Binder design against a glucose-1-phosphate thymidylyltransferase from the Parcubacteria group

Target sequence: MKAVILAAGEGVRMRPLTLENPKPLLEIAGKTFIDHIFENFPAEVTEVVLVVKYLADKIKAHCGDNFHGRKIHYVGGSDKGNAYSFLNAKPFFEGDERMMIIYGDELPTKKEFNECISFEYSWLCYQVSVPQKSGIATIDELGRILEVIEKPENPKSDWAATGLMVANASVFNYAPIQHKNGEYYLTSMMNQFCHDNTMMVVRGAPGRPQLTTPEDLALWEKLYLEGKV

Starting minibinder: MSSMSRKLRRLARQIAELKERLADLKEFIAAYEELIASLKKKGQKKLAKVAKKWLHRNKKLLKKIKKQLAKVKKKYHKHHHHHHHHHHHHH

In silico complex, binder last:
């Protein structure tokens, strides 16, 4: 199975830590975010397309052409949003082949990766207290994702869709839809995909802090060293 | 399998999943409380304040999940009672 990792963002809210290092190369307990992600990958993920832009040479130097026993390809990201960054990975995929999609600044657990891959199509979601800042999933009684709306003004649920998805390569055929803030989010393509395909929710463990600011990172590291994350 | 039996199995799965999330969240709440006490003892007031913010959010979420669990348990017992009542001696 191939995966796409979106690693093109500047991580502005993580400044000053991100002034010289991209967010995927920030460390928790002496390992980068990207190392943590690869350590938790299912064995089924054998080949990865890294979408890079901000400080791309540092990411390339760190990961190389083979990283944690997996073949690595690189493509450039886009200033238009992560939807167009994602679209640049299309040449590495064929037909309707199944694929994993990961944001390079999120740290799903091994259990969460394994649960996502156990469904044909799935989307990892967390229950949150501030849903207006996230892509919000509407989920039916059978755990099927009916829609995901990026940064809604009036959220219909408190289930935030994360950057861990299992889909197929037909997702590349959906045109990105511009958000009111001018950005093109991958969520807009995935929302169309979930209307045509059954995507199952994977409900992640609650309670972990976000990895947004330097203080969040410091807190996450303390929880990690205690075995809590 | 009957339609009612499938509903009861679905509700039972929801109860089990909610209980697991509550247990995980209670563990995190305890971890945040211990960490905050340690951070205050070390004079790390700024980080302790950030941890308190997350603790507060987690406590709010705990209340939501407890309410959701109670609601699903009520549905389960309603359908289980109805199913048991109709099938006499099923149990």
């Amino acid at each position: 199975m191939k995966a796409v990792i979106l690693a093109a963002g500047e991580g502005v809210r993580m400044r000053p830590l991100t002034l010289e290092n991209p967010k995927p190369l920030l460390e928790i307990a002496g390992k980068t975010f990207i190392d943590h992600i690869f350590e938790n990958f299912p064995a089924e993920v054998t080949e990865v397309v890294l979408v890079v832009k901000y400080l791309a040479d540092k990411i390339k130097a760190h990961c190389g052409d083979n990283f944690h026993g997996r073949k690595i390809h690189y493509v450039g990201g886009s200033d238009k949003g992560n939807a167009y960054s994602f679209l640049n990975a299309k040449p590495f995929f064929e037909g309707d082949e199944r694929m994993m999609i990961i944001y390079g600044d999120e740290l799903p657990t091994k259990k969460e990766f394994n649960e996502c891959i156990s469904f044909e199509y799935s989307w990892l979601c967390y229950q949150v207290s501030v849903p207006q800042k996230s892509g919000i999933a509407t989920i039916d009684e059978l755990g099927r994702i009916l829609e995901v709306i990026e940064k809604p003004e009036n959220p219909k649920s408190d289930w935030a869709a994360t950057g861990l998805m299992v889909a197929n390569a037909s997702v590349f055929n959906y045109a990105p839809i511009q958000h009111k803030n001018g950005e093109y989010y991958l969520t807009s393509m995935m929302n169309q995909f979930c209307h045509d395909n059954t995507m199952m929710v994977v409900r992640g463990a609650p309670g972990r802090p976000q990895l947004t600011t330097p203080e969040d990172l410091a807190l996450w590291e303390k929880l990690y060293l205690e075995g809590k994350v | 399998m009957s339609s009612m039996s499938r509903k009861l199995r679905r509700l039972a799965r929801q109860i089990a999943e909610l209980k697991e999330r509550l247990a995980d969240l209670k563990e995190f709440i305890a971890a945040y409380e211990e960490l905050i006490a340690s951070l205050k003892k070390k004079g790390q007031k700024k980080l302790a304040k950030v941890a308190k913010k997350w603790l507060h959010r987690n406590k709010k979420l705990l209340k939501k999940i407890k309410k959701q669990l109670a609601k699903v348990k009520k549905k389960y017992h309603k359908h289980h009672h109805h199913h048991h009542h109709h099938h006499h001696h099923h149990h």

Every structure and outcome here is a computed prediction, and no binding was measured.

1. Q: Does W54K improve binding over the starting design, our first parent, or is it a liability? A: Neither; it is predicted to be neutral. In the binder's second helix, W54 lies against target P209, Q210 and L219 and hydrogen-bonds to D216. Lysine keeps only the link to D216, now a salt bridge. Binder Y32 loses its hold on target G207 and L219, while binder F28 gains P209 and L223. The new contacts may offset the losses. The parent stays.

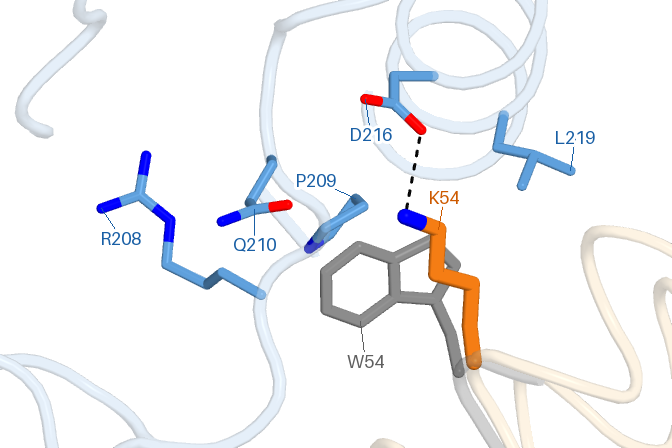
W54K beside target P209, Q210, D216 and L219, with the old side chain gray, the new one orange and target residues blue. Only one of the repeated predictions is pictured each time, with dashes for its possible hydrogen bonds; the text counts only contacts that most of the models share.

2. Q: What does Q44H/V50N/N58D do to affinity for the target? A: It lowers predicted affinity sharply, and the parent stays. The variant has no reliable placement on the target. In the parent, loop residue Q44 grazes target K222, V50 rests against target E215, and N58 hydrogen-bonds to the target's G207 backbone. Aspartate cannot donate a hydrogen bond as asparagine does, which could matter, but no swap is tested alone.

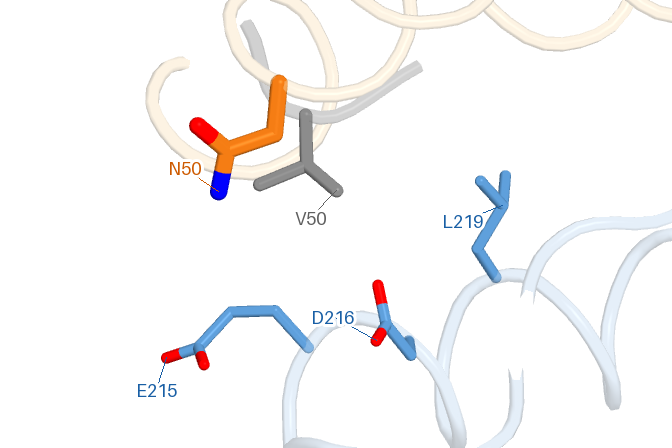
V50N near target E215, D216 and L219, with the variant laid onto the parent's pose.

3. Q: Is the R21S/Y32F/W54L variant a poorer binder than the parent? A: No, it is modelled as equivalent, and the parent stays. In the first helix, S21 keeps target P206 but gives up arginine's contacts with Q127 and W159. F32 touches only target L223 and lacks the hydroxyl that bonded to G207. On the second helix, L54 retains only target P209. A new salt bridge from binder E17 to target R203 may help compensate.

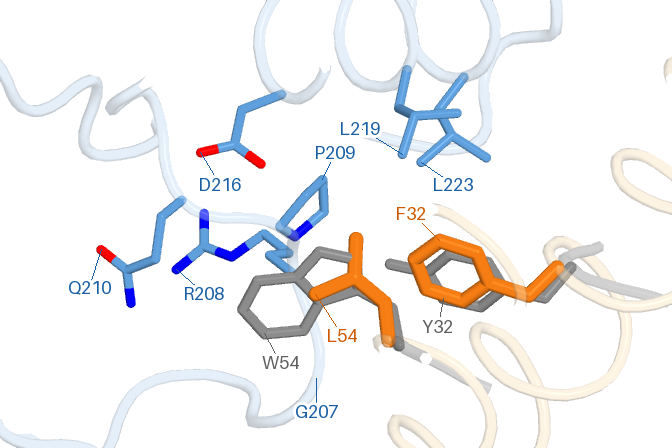
Y32F and W54L among target G207, P209, Q210, D216, L219 and L223.

4. Q: Should we worry about what D24R does to binding? A: No, the prediction leaves binding about where it was. Binder D24 only brushes target A205 and P206. Arginine settles against P206, and binder R21 gains a hydrogen bond to the target's G204 backbone. Reversing the charge apparently matters little beside these uncharged loop residues. The swap is not kept.

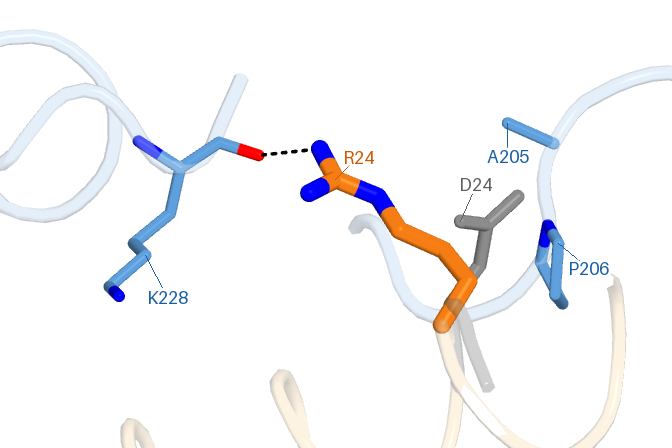
D24R with target A205, P206 and K228.

5. Q: Does Y32H/L35M/A51F make this a better or a worse binder? A: A far worse one in the prediction, so the parent stays. Binder Y32, L35 and A51 all meet target L219, and Y32 and L35 also cover L223. The variant shifts position, and none of the new side chains holds a steady contact. A bulky ring replacing alanine could crowd this hydrophobic patch, and histidine is a more polar cover for it, though their effects cannot be separated.

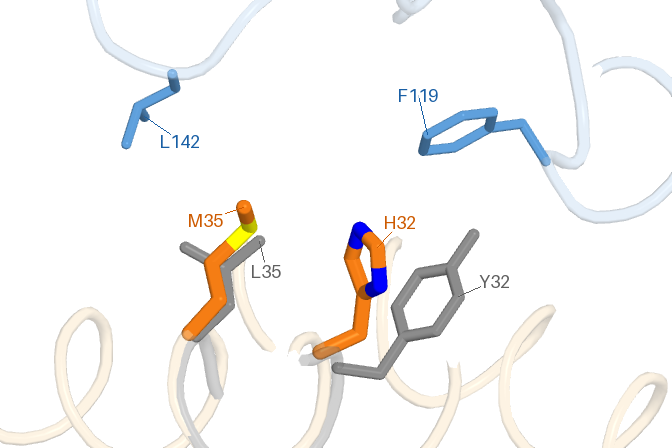
Y32H and L35M with target F119 and L142, the old binder laid onto the new pose.

6. Q: Is binding enhanced by R21S alone? A: No, predicted binding is essentially unaltered. Serine again keeps target P206 while losing the hydrogen bond to Q127 and the contact with W159. Binder E17 pairs with target R203 and binder I65 reaches Q127, while the salt bridge from binder E20 to target K111 goes. Arginine's reach seems dispensable here. The parent stays.

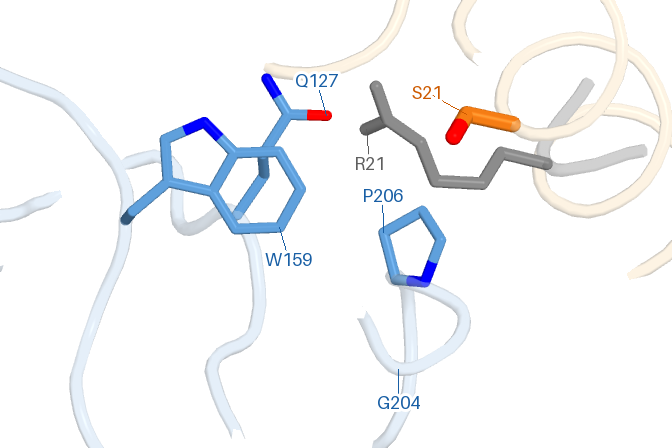
R21S near target Q127, W159, G204 and P206.

7. Q: Does E27P improve binding, or is it a liability? A: Neither; it is computed to be neutral. Binder E27 forms a salt bridge with target K228, which proline hardly reaches. Binder E17 gains a salt bridge with target R203, perhaps balancing the loss. Proline usually strains a helix, but no net cost shows here. The swap is not kept.

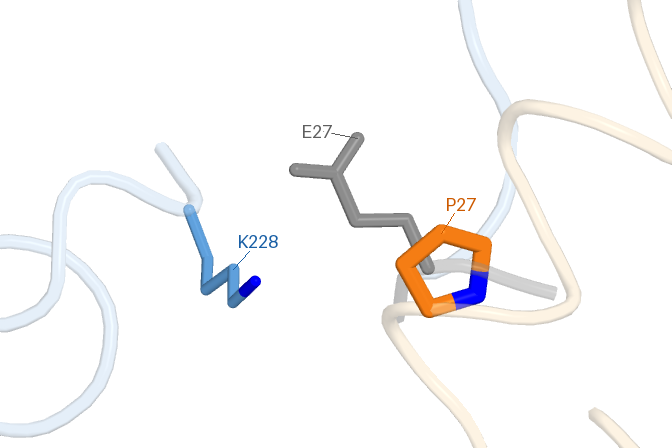
E27P beside target K228.

8. Q: What does L39V do to affinity? A: It leaves predicted affinity about unchanged. Late in the binder's first helix, valine touches target K222 just as leucine does, so a smaller hydrophobic side chain seems adequate. Binder K46 loses its salt bridge to target E215, and binder A51 its contact with L219, without evident penalty. The parent stays.

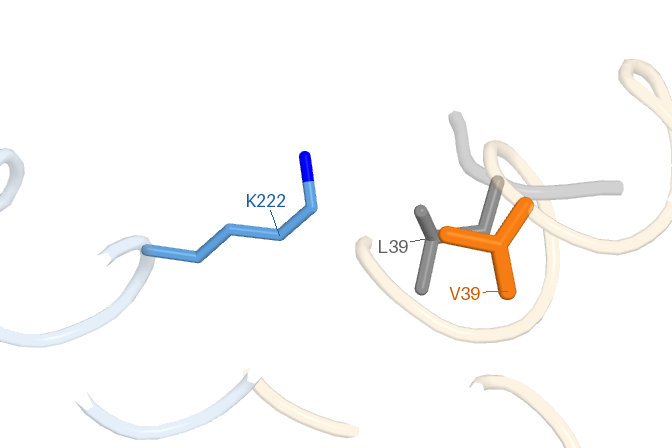
L39V beside target K222.

9. Q: Is the L25Y/A51L/K64M variant a poorer binder than the parent? A: Yes, far poorer by prediction, with no dependable bound arrangement. In the parent, L25 rests on target P206, A51 faces target L219, and K64 pairs with target D158. The swaps enlarge the first two side chains and remove the charge needed for that salt bridge. Crowding is plausible, especially as position 51 also grows in variant 5, but neither variant isolates it. The parent stays.

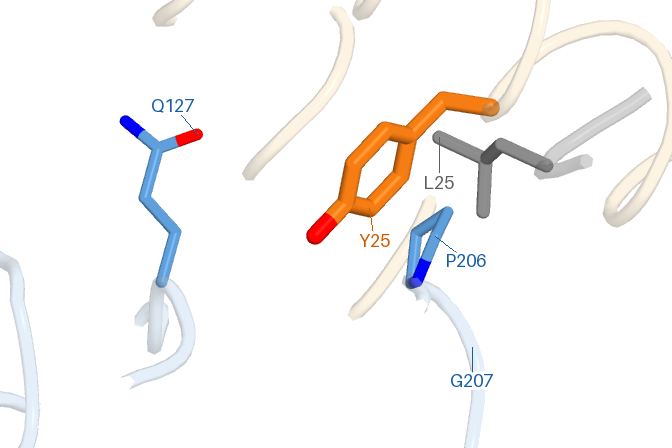
L25Y near target Q127, P206 and G207.

10. Q: Is E27D/A31L/K46R any cause for concern about binding? A: No, it seems to leave predicted binding alone. The shorter D27 loses the salt bridge to target K228. Where alanine touched only K228, L31 also reaches target L223 and E226, although binder Y32 lets go of L223. R46 preserves lysine's salt bridge to target E215. Gains and losses appear to cancel, and the parent stays.

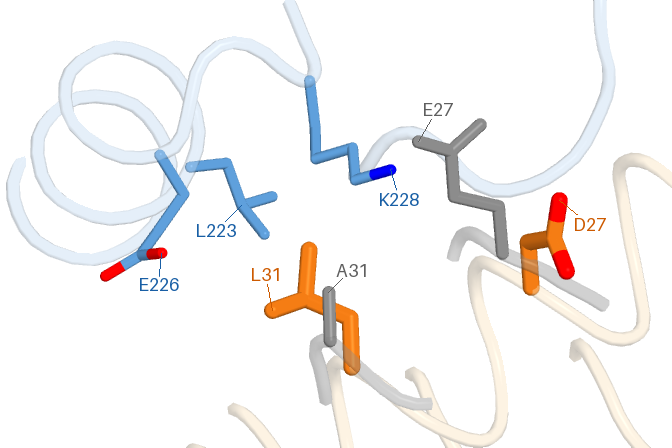
A31L and E27D with target L223, E226 and K228.

11. Q: Does Q14K/L35F/A51E give a better or a worse binder? A: A much worse one, as modelled, with no trustworthy placement. In the parent, Q14 only skims target E141, whereas L35 nestles among target L219, K222 and L223, and A51 meets L219. Glutamate at 51 would bring a charge against that leucine, and phenylalanine at 35 may fit poorly. Every variant that alters binder A51 fares badly, though always alongside other swaps. The parent stays.

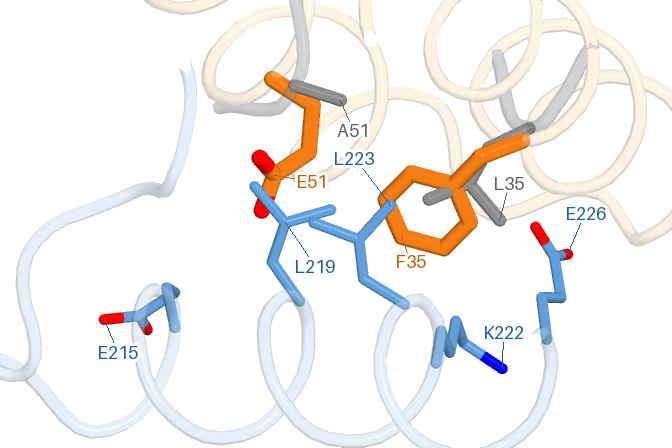
L35F and A51E near target E215, L219, K222 and L223, with the variant laid onto the parent's pose.

12. Q: Is binding enhanced by D24S? A: Yes, it is predicted to be enhanced. Aspartate made only glancing contact with target A205 and P206, but serine hydrogen-bonds to the P206 backbone. Binder F28 also gains target L223, although binder Y32 and W54 lose L219. Since arginine at 24 is neutral, removing the negative charge seems insufficient; a short hydroxyl placed to meet the backbone is the likelier explanation. This variant becomes the parent.

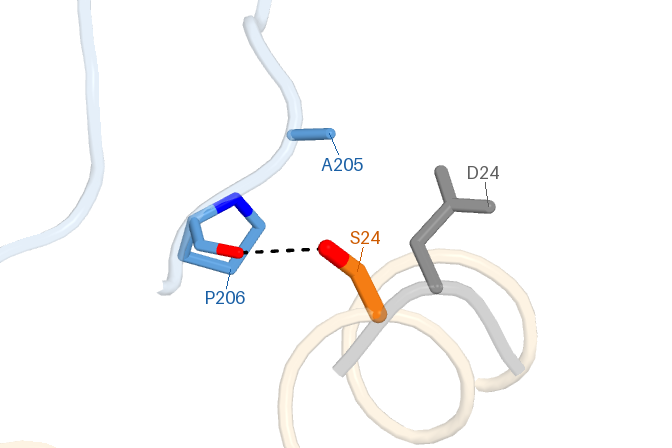
D24S beside target A205 and P206.

13. Q: Does W54R improve binding, or is it a liability? A: It is a predicted liability. Arginine forms a salt bridge with target D216 and a hydrogen bond with Q210, but gives up tryptophan's packing against P209 and Q210. Binder F28 also loses target L223 and K228. Lysine and leucine at 54 are tolerated in the earlier parent, so losing the ring is an incomplete explanation. The cost may lie in the loosening around F28, which gains contacts with W54K. The D24S parent stays.

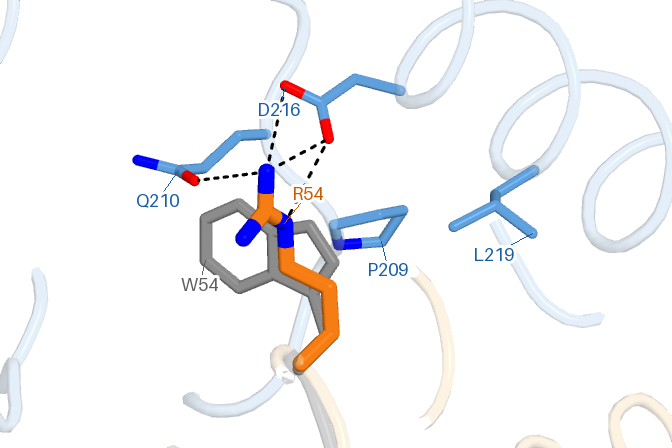
W54R among target P209, Q210, D216 and L219.

14. Q: What does R21M/L25M/N58R do to affinity? A: It lowers computed affinity greatly, leaving no convincing docked position. All three binder positions border one target loop: in the parent, R21 and L25 touch P206, and N58 bonds to the G207 backbone. A long arginine may not fit where asparagine does. Position 21 tolerates serine, so suspicion falls more on 25 and 58, which also change in variants 9 and 2 respectively. The parent stays.

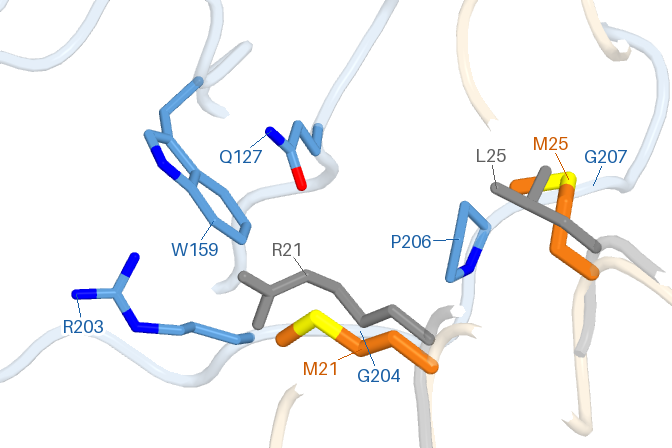
R21M and L25M near target Q127, W159, R203 and P206, with the variant laid onto the parent's pose.

15. Q: Is the S38E variant a poorer binder than the parent? A: No, it is predicted to be equivalent. Binder S38, in the first helix, has no lasting contact with the target. Glutamate brings a negative charge near target E226, while binder R10 gains a salt bridge with target E141. Any repulsion appears mild or offset. The swap is not kept.

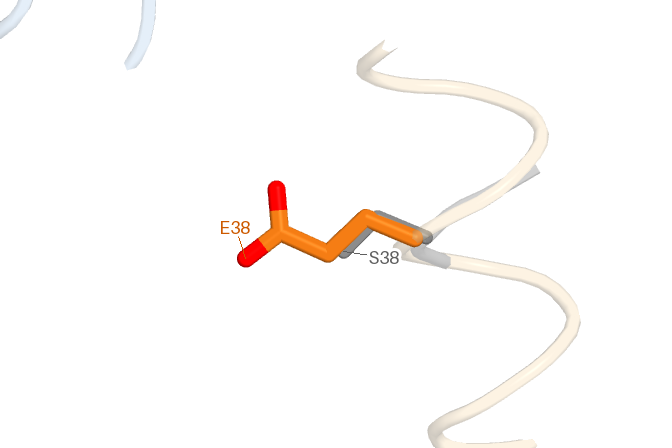
S38E, with no target residue close enough to be drawn.

16. Q: Should we worry about what K7R/R21H/L39F does to binding? A: No, the prediction is that it enhances binding. Binder position 7 makes no steady contact with either side chain. H21 gives up target Q127 and W159, but hydrogen-bonds to the R203 backbone and lies against R203, A205 and P206. Being mostly uncharged, it also avoids arginine's like-charge encounter with R203, which now pairs with binder E17. F39 sits against target L219 and K222, which leucine only grazes in this parent, although binder L47 loses target A218 and L219. Closer fit at 21 and 39 may explain the gain, but the credit cannot be divided. This variant becomes the parent.

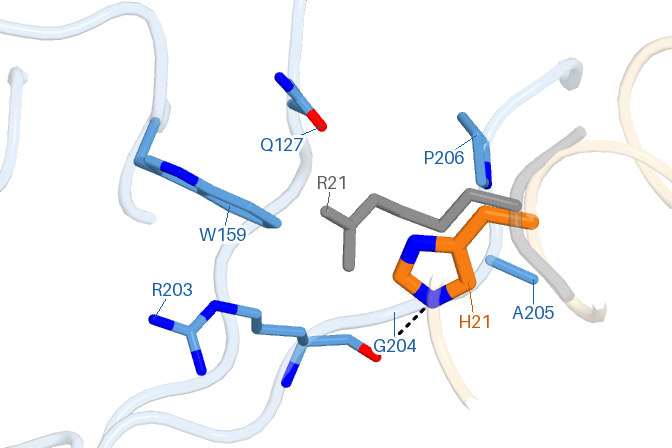
R21H with target Q127, W159, R203, A205 and P206.

17. Q: Does R57T make this a better or a worse binder? A: Neither; predicted binding stays comparable. In the second helix, R57 touches target V130 but sits near the positive K133. Threonine drops both interactions and just brushes target S129. Relief from repulsion may balance the lost packing. The parent stays.

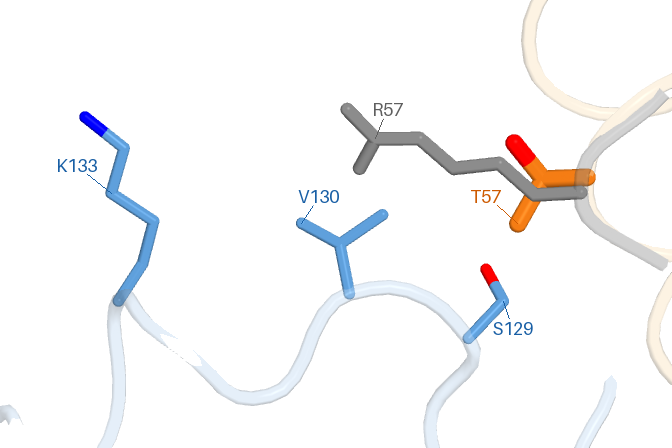
R57T near target S129, V130 and K133.

18. Q: Is binding enhanced by R10K? A: No, it is essentially unaltered in the model. Early in the first helix, arginine leans on target L142, whereas lysine hydrogen-bonds to the target's E141 backbone. Either long, basic side chain seems to serve at this edge of the interface. The swap is not kept.

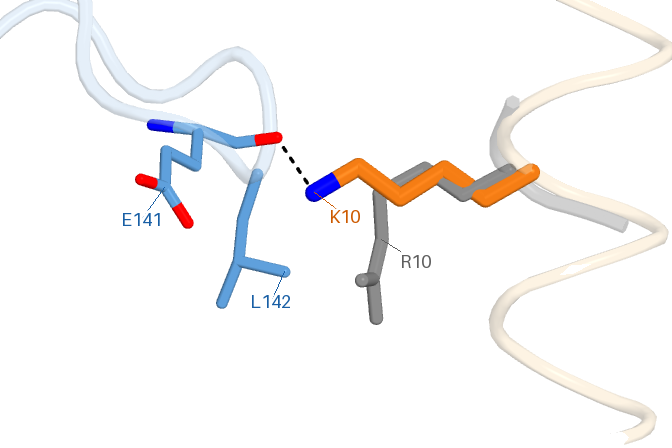
R10K beside target E141 and L142.

The best design is variant 16, which carries K7R/R21H/D24S/L39F. It has a confidently modelled interface and is predicted to bind far better than the starting design.

Final sequence: MSSMSRRLRRLARQIAELKEHLASLKEFIAAYEELIASFKKKGQKKLAKVAKKWLHRNKKLLKKIKKQLAKVKKKYHKHHHHHHHHHHHHH

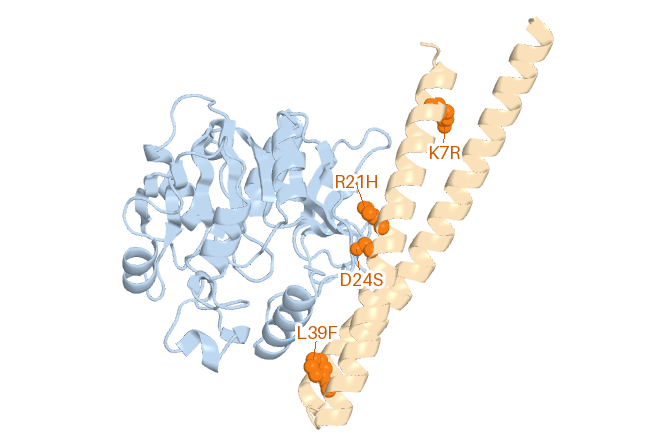
The whole final complex, with the target pale blue, the binder pale orange and the side chains that differ from the start as orange spheres.

The predictions favor a binder that fits closely along the target loop from R203 to G207 and offers hydrogen bonds to its backbone. Binder H21 meets R203, S24 meets P206, and Y32 and N58 meet G207, with L25 resting on P206. Only serine at 24 shows a predicted benefit on its own, and the bond from Y32 can be lost without a net cost.

They also favor hydrophobic cover for target L219, L223 and the stem of K222, supplied by binder F28, Y32, L35, F39 and a small A51. Tryptophan at 54 suits target P209, Q210 and D216. Around this core, opposite charges pair binder E17 with target R203, E20 with K111, K46 with E215 and K64 with D158. Several of these salt bridges come and go with little predicted effect, and binder positions 10, 27, 38 and 57 tolerate the swaps tried.

The predictions argue against arginine at 54 and, more tentatively, against a bulky or charged residue at 51, a charge at 58, or replacing L25 or L35. Those tentative warnings rest on variants with several swaps, so they identify a sensitive region without proving which swap does the harm.